Side-chain swaps in an antibody Fv modelled against the cysteine desulfuration protein SufE

Target, SufE from Bacteroidota (possibly a single domain): MNNIELKAKQIEDEFAIFDDWMDRYNILIDKARNLEPLDPKYKTPQYLINGCQSQLWLYCENKDGRLFCKADGDAIITKGMAAIVLELVNGEPLQDIINYNFEVFDIIGLHSHLSPTRSNGLRSLIKQVKLYAEAYLLKNINDDKQR

Starting Fv: VH: DVQLQESGPSLVKPSQTLSLTCSVTGDPTNSLMRSWIRKFPGNRLEYMGYVFLDESTYYNPSLKSRISITRDTSKNQYYLDLNSVTTEDTATYYCANGIAYYWGQGTLVTVSA VL: DIVLTQSPATLSVTPGNSVSLSCRASQSISFFLHWYQQKSHESPRLLIKYTSQRDSGIPSRFRGRGRGTRFRLSINSVETEDFGMYFCQQALTANITFGGGTKLEIK

Computed backbone of the complex, before any changes:
């Protein structure tokens, strides 16, 4: 079990404390409010997530083969979903992120309680995080060979 | 939905530069990596290289002295220039998104006198 | 370069039967192997990424497995729309390479 899977289990347990979906939505809202602000210089079309109706920006950087992402958005539930994704992937090895399927969102039942638009936004966010991880992994290998 | 469309000449003379444009719709502004791939007669595929969001590039070593891949985010386009072509560069050229997950229609380029 | 060797070069099958296509790498590529299908007069289509992850909209009859240097694509109960070329691709390094392909044709 890698560290992403351990974090996912902690998120499952956090959601499992509550039976009521209003309380579970409050977990999302709290995560959104605790999300570290994204530097306004990244709130541009270049960093906007494609396929999300609400505005959601994502910026990721690579440090020593590990991904570090920040996000911001104009809708509280969308920001909450982004906060969960970031908790899972930040500080983790690029390969582990690429290989992780984000099944935690199915296990906590979030897809069954999201509108189709929000579910598509979550899938687009996950796809973009993986694209960052893939690109940095390939770029790191290329940079090493140039040395 | 992302769609990629190649455009450019279908016939190029030896020693000239082959120049192709890829036009992207549906996801024009946030793709991190844009690539070119070609398919030779006989079904051999060759990855030519990519341009990353920060405009850094990787080129296949077999093409390194002849290839340039560039992008223009404002036009949602990216480009292939292949210098000093020979008949061995005859191929179907594809633009692709990411590492090569999603491919354009492809355009056949014939290099002939 | 990492050389990918696909076998067989041609595979003839009656619709309804199952097949397995092989891709071997000249050195370990861990799980960084992707499968593409190309039908006549069409562009390649991604089937499987990272050894076993079906792309969106790919039927469950397509399954990938493997690790390291040995990879397989299985097609259970082949349908008439499945005939065409199948390519494997490694993307462990920036020097991305493809296999020579397997032609799946009607028996």
């Amino acid at each position: 079990m890698n560290n992403i899977e351990l974090k996912a289990k902690q998120i499952e347990d956090e959601f499992a404390i509550f039976d009521d979906w209003m309380d579970r939505y409050n977990i999302l809202i709290d995560k959104a409010r605790n999300l570290e602000p994204l530097d306004p210089k990244y709130k541009t079309p270049q960093y906007l997530i494609n396929g999300c109706q609400s505005q959601l920006w994502l910026y990721c950087e690579n440090k020593d083969g590990r991904l570090f992402c920040k996000a911001d958005g104009d809708a509280i539930i969308t920001k909450g979903m982004a906060a969960i994704v970031l908790e899972l992937v930040n500080g983790e090895p690029l390969q582990d992120i690429i290989n992780y399927n984000f099944e935690v969102f199915d296990i906590i039942g979030l897809h069954s309680h999201l509108s189709p638009t929000r579910s598509n936004g979550l899938r687009s966010l996950i796809k973009q995080v993986k694209l960052y991880a893939e690109a940095y992994l390939l770029k790191n290998i290329n940079d090493d060979k140039q040395r | 939905d992302v769609q990629l469309q190649e455009s450019g000449p279908s016939l190029v003379k030896p020693s000239q530069t082959l120049s192709l444009t890829c036009s992207v719709t549906g996801d024009p502004t946030n793709s991190l990596m844009r690539s070119w791939i070609r398919k030779f007669p006989g079904n051999r595929l060759e990855y030519m290289g990519y341009v990353f969001l920060d405009e850094s590039t990787y080129y296949n070593p077999s093409l390194k002295s002849r290839i340039s891949i560039t992008r223009d985010t404002s036009k949602n386009q990216y480009y292939l220039d292949l210098n000093s072509v020979t008949t061995e560069d005859t191929a179907t050229y594809y633009c692709a998104n990411g590492i090569a997950y999603y491919w354009g229609q492809g355009t056949l380029v014939t290099v002939s006198a | 370069d990492i050389v990918l060797t696909q076998s067989p070069a041609t595979l003839s099958v009656t619709p309804g039967n199952s097949v397995s296509l092989s891709c071997r790498a000249s050195q370990s590529i861990s799980f960084f192997l992707h499968w593409y299908q190309q039908k006549s007069h069409e562009s390649p289509r991604l089937l499987i990424k990272y050894t076993s992850q079906r792309d969106s909209g790919i039927p469950s009859r397509f399954r990938g497995r493997g690790r390291g240097t040995r990879f397989r694509l299985s097609i259970n109960s082949v349908e008439t729309e499945d005939f065409g070329m199948y390519f494997c691709q490694q993307a462990l390094t920036a020097n991305i390479t493809f296999g020579g392909g397997t032609k799946l044709e009607i028996k």

The site was a mostly helical surface centred on target residues Lys127 to Asn142, with Gln95, Ile98 and Asn99 alongside. It offered nonpolar side chains such as Ala135, Leu137 and Leu138, tyrosines at 132 and 136, and the charged Glu134 and Lys139. At the start, heavy Leu32, Met33 and Phe52 converged on Ala135, heavy Asp54 and Ser56 engaged Lys139, and heavy Tyr101 and light Tyr50 hydrogen-bonded to Glu134.

All structures and outcomes here are model predictions, and none was checked by experiment. Numbering runs sequentially along each chain and follows no antibody scheme. Fv residues are marked heavy or light, and unmarked residues belong to the target. Each design was built on and compared with the baseline, the best design up to that point.

(1) For binding to the target, heavy Leu32Pro was predicted to be beneficial. Proline lay against Tyr132 and Ala135 in place of leucine, so this CDR-H1 position kept its partners. Elsewhere, heavy Asn30 gained a hydrogen bond to the Gln46 backbone and light Lys49 a salt bridge with Glu134, while light Phe31 and Phe32 left Asn99 and Gln95, respectively. Proline restricts the backbone, and it may have settled the loop while preserving a nonpolar contact. This design became the baseline.

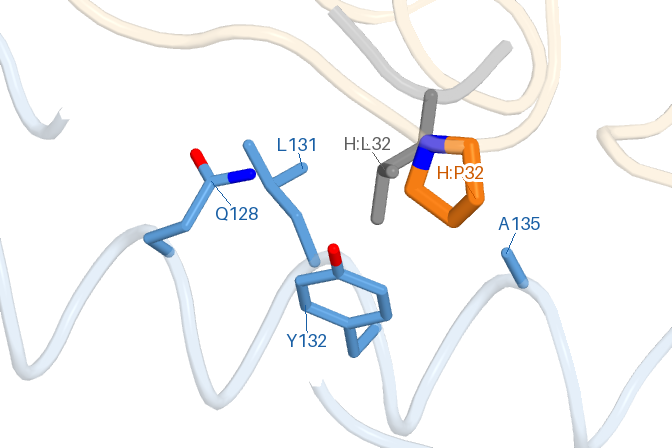
Heavy Leu32Pro beside Gln128, Leu131, Tyr132 and Ala135, with the old side chain in gray, the new one in orange and target residues in blue. The close-ups each come from a single predicted structure, whose polar contacts are dashed; the text goes by what most predictions agree on, which may be fewer bonds.

(2) As a result of heavy Met33Leu, predicted affinity held roughly steady. Methionine in CDR-H1 had reached both Ala135 and Leu138, whereas the shorter, branched leucine met only Ala135. Light Thr93 picked up a contact with Lys145. Either aliphatic side chain apparently suited this nonpolar patch, and the baseline kept methionine.

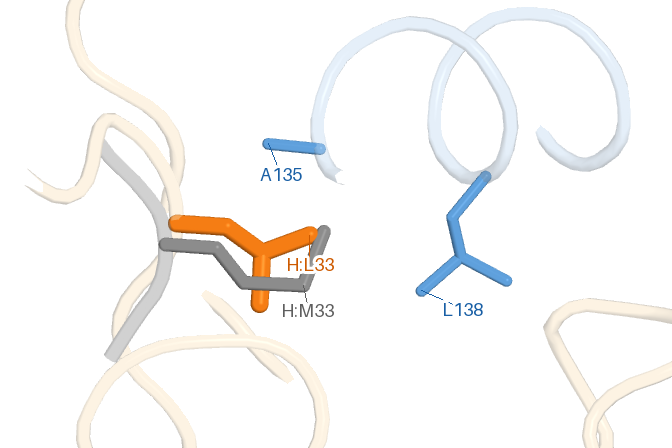
Heavy Met33Leu with Ala135 and Leu138.

(3) For the heavy Pro28Ser variant, computed affinity stayed about level with the baseline. Proline had only grazed Asn50, and serine similarly brushed Leu48. This edge of CDR-H1 seemed to contribute little with either residue, and the swap was not adopted.

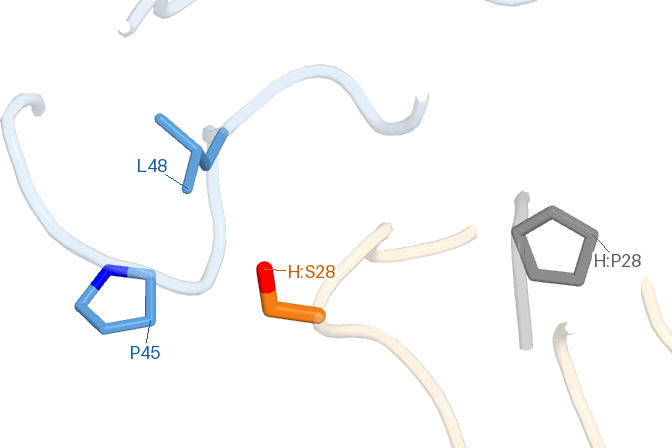
Heavy Pro28Ser near Pro45 and Leu48, with the old binder superposed on the new pose.

(4) Here heavy Pro28Ser/light Ala94Leu was examined, and modelled binding was diminished. Heavy Ser28 now rested on Leu48 and hydrogen-bonded to its backbone. In CDR-L3, light Leu94 retained alanine's contacts with Leu138 and Asn142 and added a backbone hydrogen bond to Asn142, while light Phe32 reached Ile141. However, heavy Tyr50 lost its hydrogen bond to Asn142 and heavy Asp54 its salt bridge with Lys139. The contacts did not clearly explain why the balance was unfavorable. The baseline was unchanged.

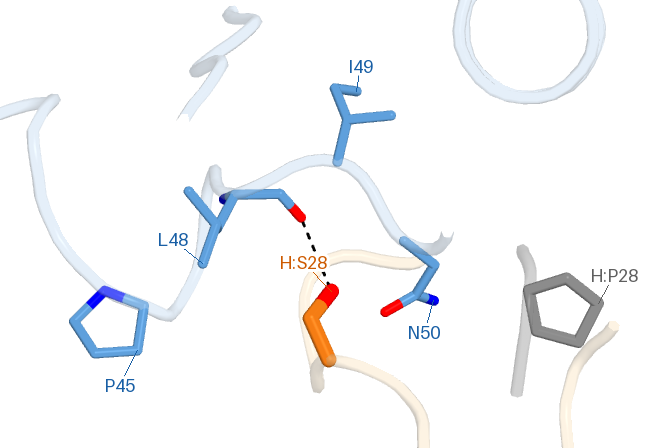
Heavy Pro28Ser with Pro45, Leu48, Ile49 and Asn50, the old binder overlaid on the new pose.

(5) Heavy Tyr50Gly/Tyr101Trp was predicted to be very harmful to binding. In the baseline, heavy Tyr50 in CDR-H2 hydrogen-bonded to Asn142, and heavy Tyr101 in CDR-H3 lay against Glu134. The variant could not be placed reliably on the target, so no new contacts could be read. Replacing a ring with glycine may have left a cavity, although this design alone could not separate the swaps. Both were discarded.

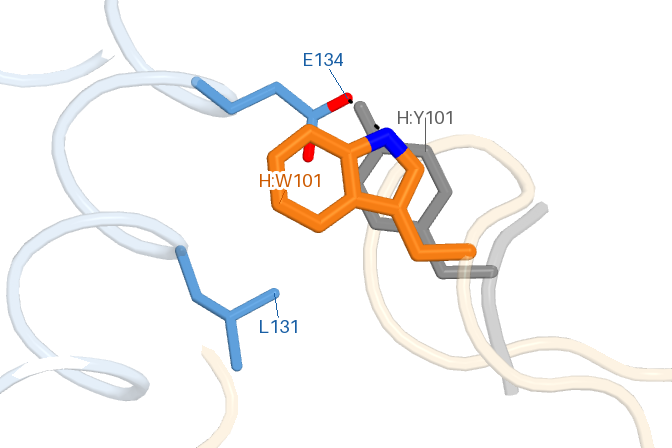
Heavy Tyr101Trp with Leu131 and Glu134.

(6) With heavy Tyr50Gln/Asp54Gln, predicted affinity decreased sharply. These CDR-H2 swaps removed the tyrosine that bonded to Asn142 and the negative charge that paired with Lys139, and no dependable binding orientation emerged. Glutamine can form hydrogen bonds, but it supplies neither a ring nor a charge, and either loss could have mattered. The baseline stood.

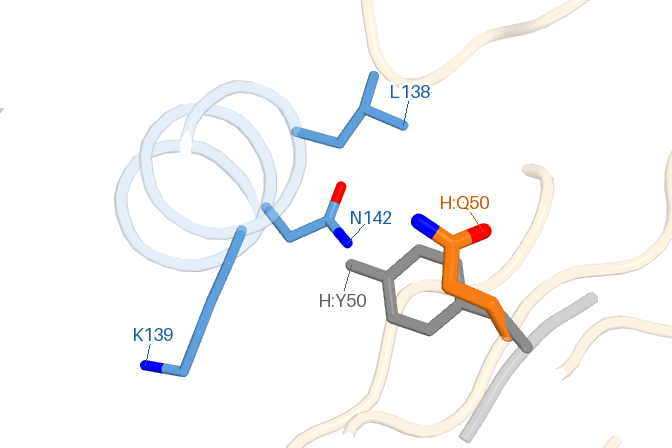
Heavy Tyr50Gln with Leu138, Lys139 and Asn142.

(7) For the heavy Tyr50Asp/Leu53Gly variant, computed affinity fell far below the baseline. Heavy Leu53 had made only glancing contact with Gln46 and Tyr132, and the bond from heavy Tyr50 to Asn142 was again removed. The position of the Fv became uncertain, and the design was dropped. Loss of heavy Tyr50 was common to designs 5 to 7, suggesting that its ring supported the binding surface, though it was never replaced alone.

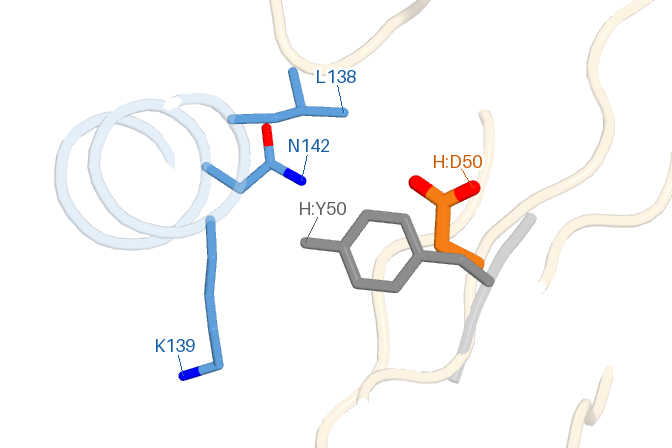
Heavy Tyr50Asp with Leu138, Lys139 and Asn142.

(8) Heavy Tyr101Trp was examined by itself, and modelled binding was essentially unaffected. Tryptophan covered Glu134 as tyrosine had and also hydrogen-bonded to it, so the position evidently had room for a larger ring. This pointed to heavy Tyr50Gly, alone or in combination, as the cause of the drop in design 5. The baseline retained tyrosine.

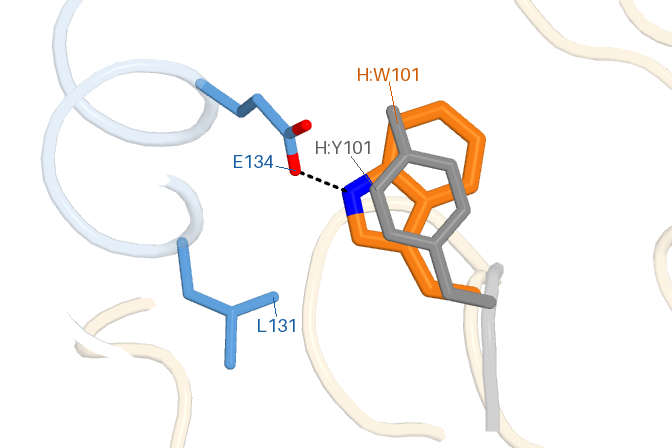
Heavy Tyr101Trp beside Leu131 and Glu134.

(9) For binding to the target, heavy Tyr102Ala was predicted to be of little consequence. The CDR-H3 tyrosine had leaned on Lys127, whereas alanine made no lasting contact. Heavy Pro28 moved against Asn50, and the salt bridge between heavy Asp54 and Lys139 disappeared. Neither that bridge nor the ring on Lys127 therefore seemed essential. The swap was not carried forward.

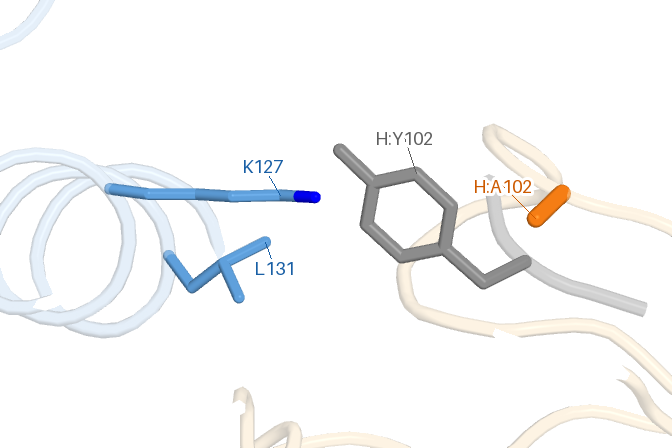
Heavy Tyr102Ala with Lys127 and Leu131.

(10) As a result of heavy Phe52Tyr/light Lys49Arg, predicted affinity decreased. In CDR-H2, phenylalanine had contacted Ala135, Tyr136 and Lys139. Tyrosine hydrogen-bonded to the Lys139 backbone but gave up Tyr136. At the light framework position, arginine kept the positive charge yet failed to maintain the salt bridge with Glu134. Heavy Ile99 replaced heavy Tyr101 against Glu134, and new hydrogen bonds joined heavy Thr29 to the Pro45 backbone and heavy Ser56 to Lys139. Either conservative swap may have disturbed a close fit, and neither was kept.

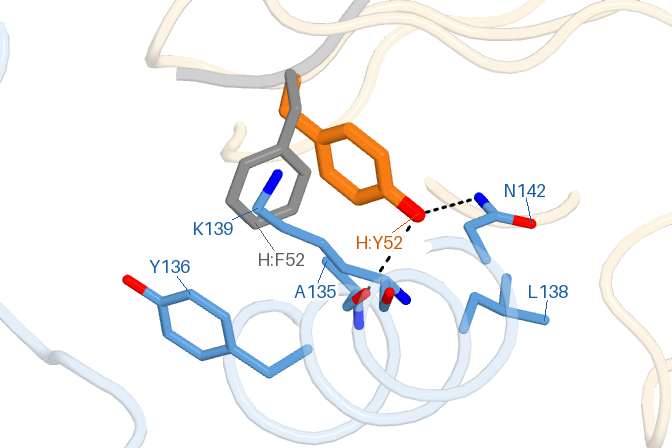
Heavy Phe52Tyr among Ala135, Tyr136, Leu138, Lys139 and Asn142.

(11) For the heavy Phe52Leu/Tyr58His variant, computed affinity fell relative to the baseline. Heavy Leu52 held only Lys139, losing Ala135 and Tyr136. Heavy His58, also in CDR-H2, sat against Asn142 and hydrogen-bonded to it, where tyrosine had scarcely reached. Heavy Tyr50 lost its bond to Asn142 and light Lys49 its bridge to Glu134, although small contacts formed with Asn50, Gln95 and Asn99. As in design 10, the decline accompanied loss of both the Tyr136 contact and the Glu134 bridge, so either may have mattered. The baseline remained.

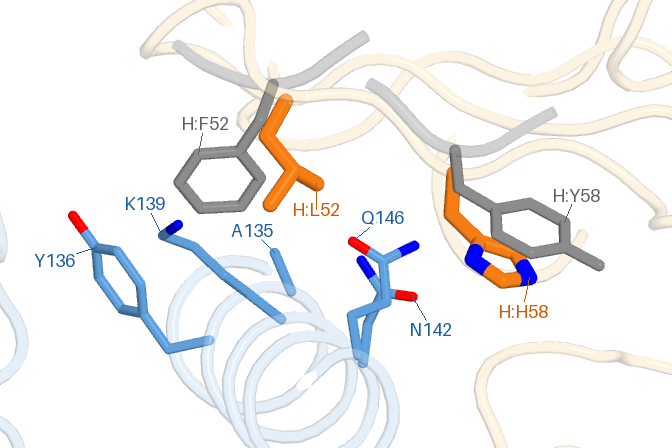
Heavy Phe52Leu/Tyr58His with Ala135, Tyr136, Lys139, Asn142 and Gln146.

(12) Here heavy Pro28Ser/Tyr101Phe was examined, and modelled binding was enhanced. Heavy Ser28 made a backbone hydrogen bond to Asn50, which proline had barely reached. Unlike proline, serine has a backbone NH available for such bonds. Heavy Phe101 stayed against Glu134, indicating that the tyrosine hydroxyl was dispensable. The serine swap had been neutral alone, so the gain may have come from phenylalanine or from the pairing. Both swaps entered the baseline.

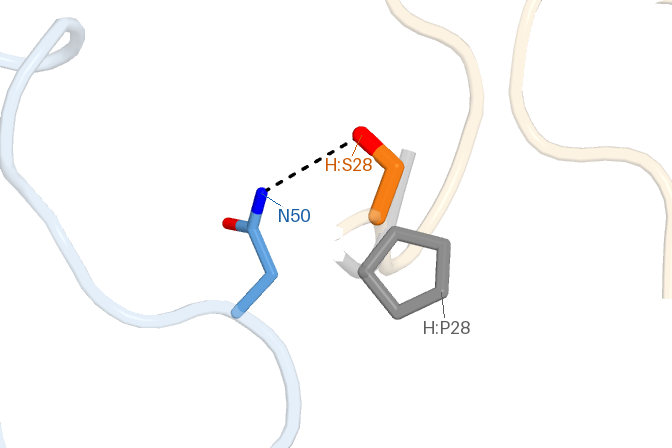
Heavy Pro28Ser beside Asn50.

(13) Heavy Thr29Tyr/Gly98Trp was predicted to be harmful to binding. Threonine in CDR-H1 had rested on Gln128, but tyrosine only skimmed Pro45 and Gln46. In CDR-H3, tryptophan spread over Gln128, Leu131 and Tyr132, where glycine had hardly met Leu131. Heavy Met33, Ile99 and Phe101 also gained contacts. Against this, heavy Ser28 and Asn30 lost their backbone hydrogen bonds to Asn50 and Gln128, and heavy Pro32 left Ala135. The added bulk probably displaced CDR-H1, and the baseline was retained.

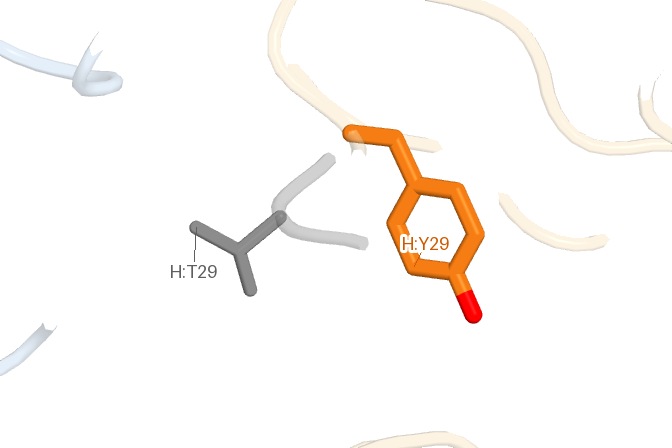
Heavy Thr29Tyr, with the old binder superposed on the new pose and no target residue near enough to draw.

(14) With heavy Thr29Val/light Ala94Leu, predicted affinity increased. Valine, similar to threonine in shape but nonpolar, exchanged Gln128 for Lys127 and Leu131. Light Leu94 extended alanine's Asn142 contact to Leu138 and formed a backbone hydrogen bond to Asn142. Light Phe32 and Leu92 closed on Ile141, and heavy Ser56 bonded to Lys139. Heavy Phe52 left Ala135, and heavy Tyr50 lost its hydrogen bond to Asn142, so that bond was unlikely to explain the apparent need for this tyrosine. Broader nonpolar contact plausibly helped, but neither swap was isolated, and light Leu94 had made the same contacts in the weaker design 4. The pair joined the baseline.

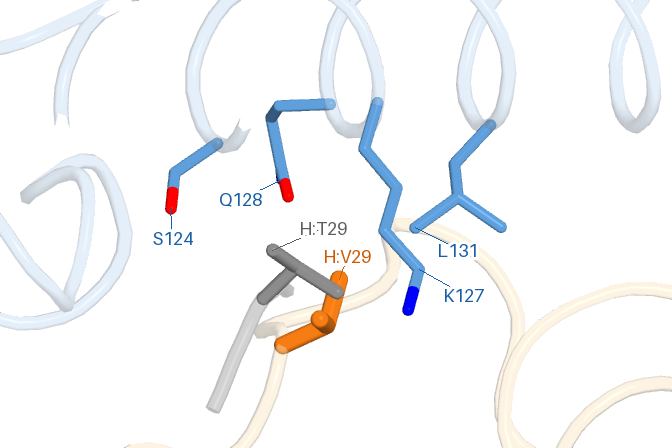
Heavy Thr29Val with Ser124, Lys127, Gln128 and Leu131.

(15) For the heavy Ile99Arg variant, computed affinity fell steeply. Isoleucine in CDR-H3 had sat against Leu138, and with arginine no trustworthy complex was obtained. A long, charged side chain was probably ill suited to this nonpolar spot, despite the nearby Glu134. The swap was rejected.

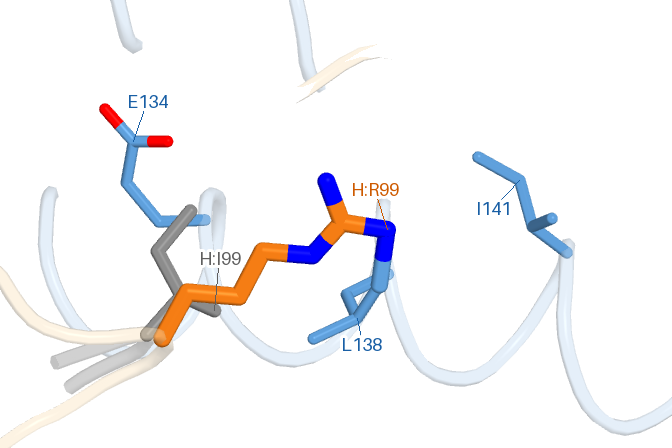
Heavy Ile99Arg with Glu134, Leu138 and Ile141.

Design 14 was the best overall, carrying heavy Pro28Ser/Thr29Val/Leu32Pro/Tyr101Phe and light Ala94Leu. Its predicted binding was far better than that of the starting Fv, and its interface was modelled with moderate confidence.

Final Fv: VH: DVQLQESGPSLVKPSQTLSLTCSVTGDSVNSPMRSWIRKFPGNRLEYMGYVFLDESTYYNPSLKSRISITRDTSKNQYYLDLNSVTTEDTATYYCANGIAFYWGQGTLVTVSA VL: DIVLTQSPATLSVTPGNSVSLSCRASQSISFFLHWYQQKSHESPRLLIKYTSQRDSGIPSRFRGRGRGTRFRLSINSVETEDFGMYFCQQALTLNITFGGGTKLEIK

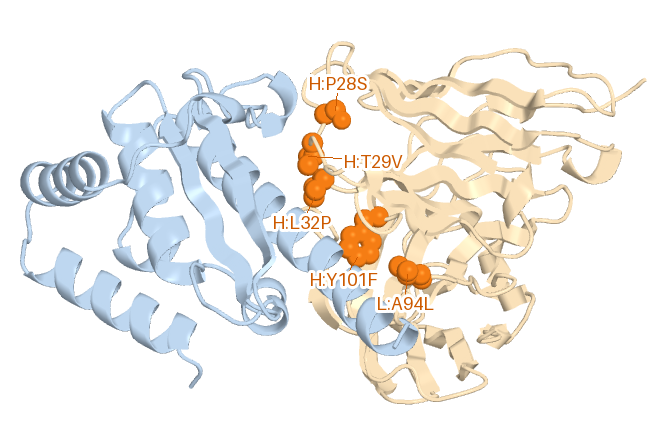
The final complex, with the target in pale blue, the binder in pale orange and side chains that differ from the start as orange spheres.

Overall, the predictions favored nonpolar coverage of the helical face from Leu131 to Ile141. Heavy Pro32 on Leu131 and Tyr132 was the only improvement traced to a single swap, and heavy Ile99 on Leu138 was the clearest case for keeping a hydrophobic side chain. The best design also placed compact heavy Val29 on Leu131, heavy Met33 on Ala135, light Leu94 on Leu138, and light Phe32 and Leu92 on Ile141. Glu134 accepted any of the aromatic rings tried at heavy 101, with light Lys49 supplying the opposite charge. Backbone hydrogen bonds at Gln46, Asn50, Gln128 and Asn142 lined the edges.

On evidence from paired swaps, the predictions also favored keeping heavy Tyr50, heavy Phe52 against Tyr136, and light Lys49, and avoiding bulky rings at heavy 29 and 98 together. Arginine at heavy 99 was strongly disfavored, whereas heavy 28, 33 and 102 tolerated the single swaps tried. Extra contacts were not enough when they came at the expense of the existing fit.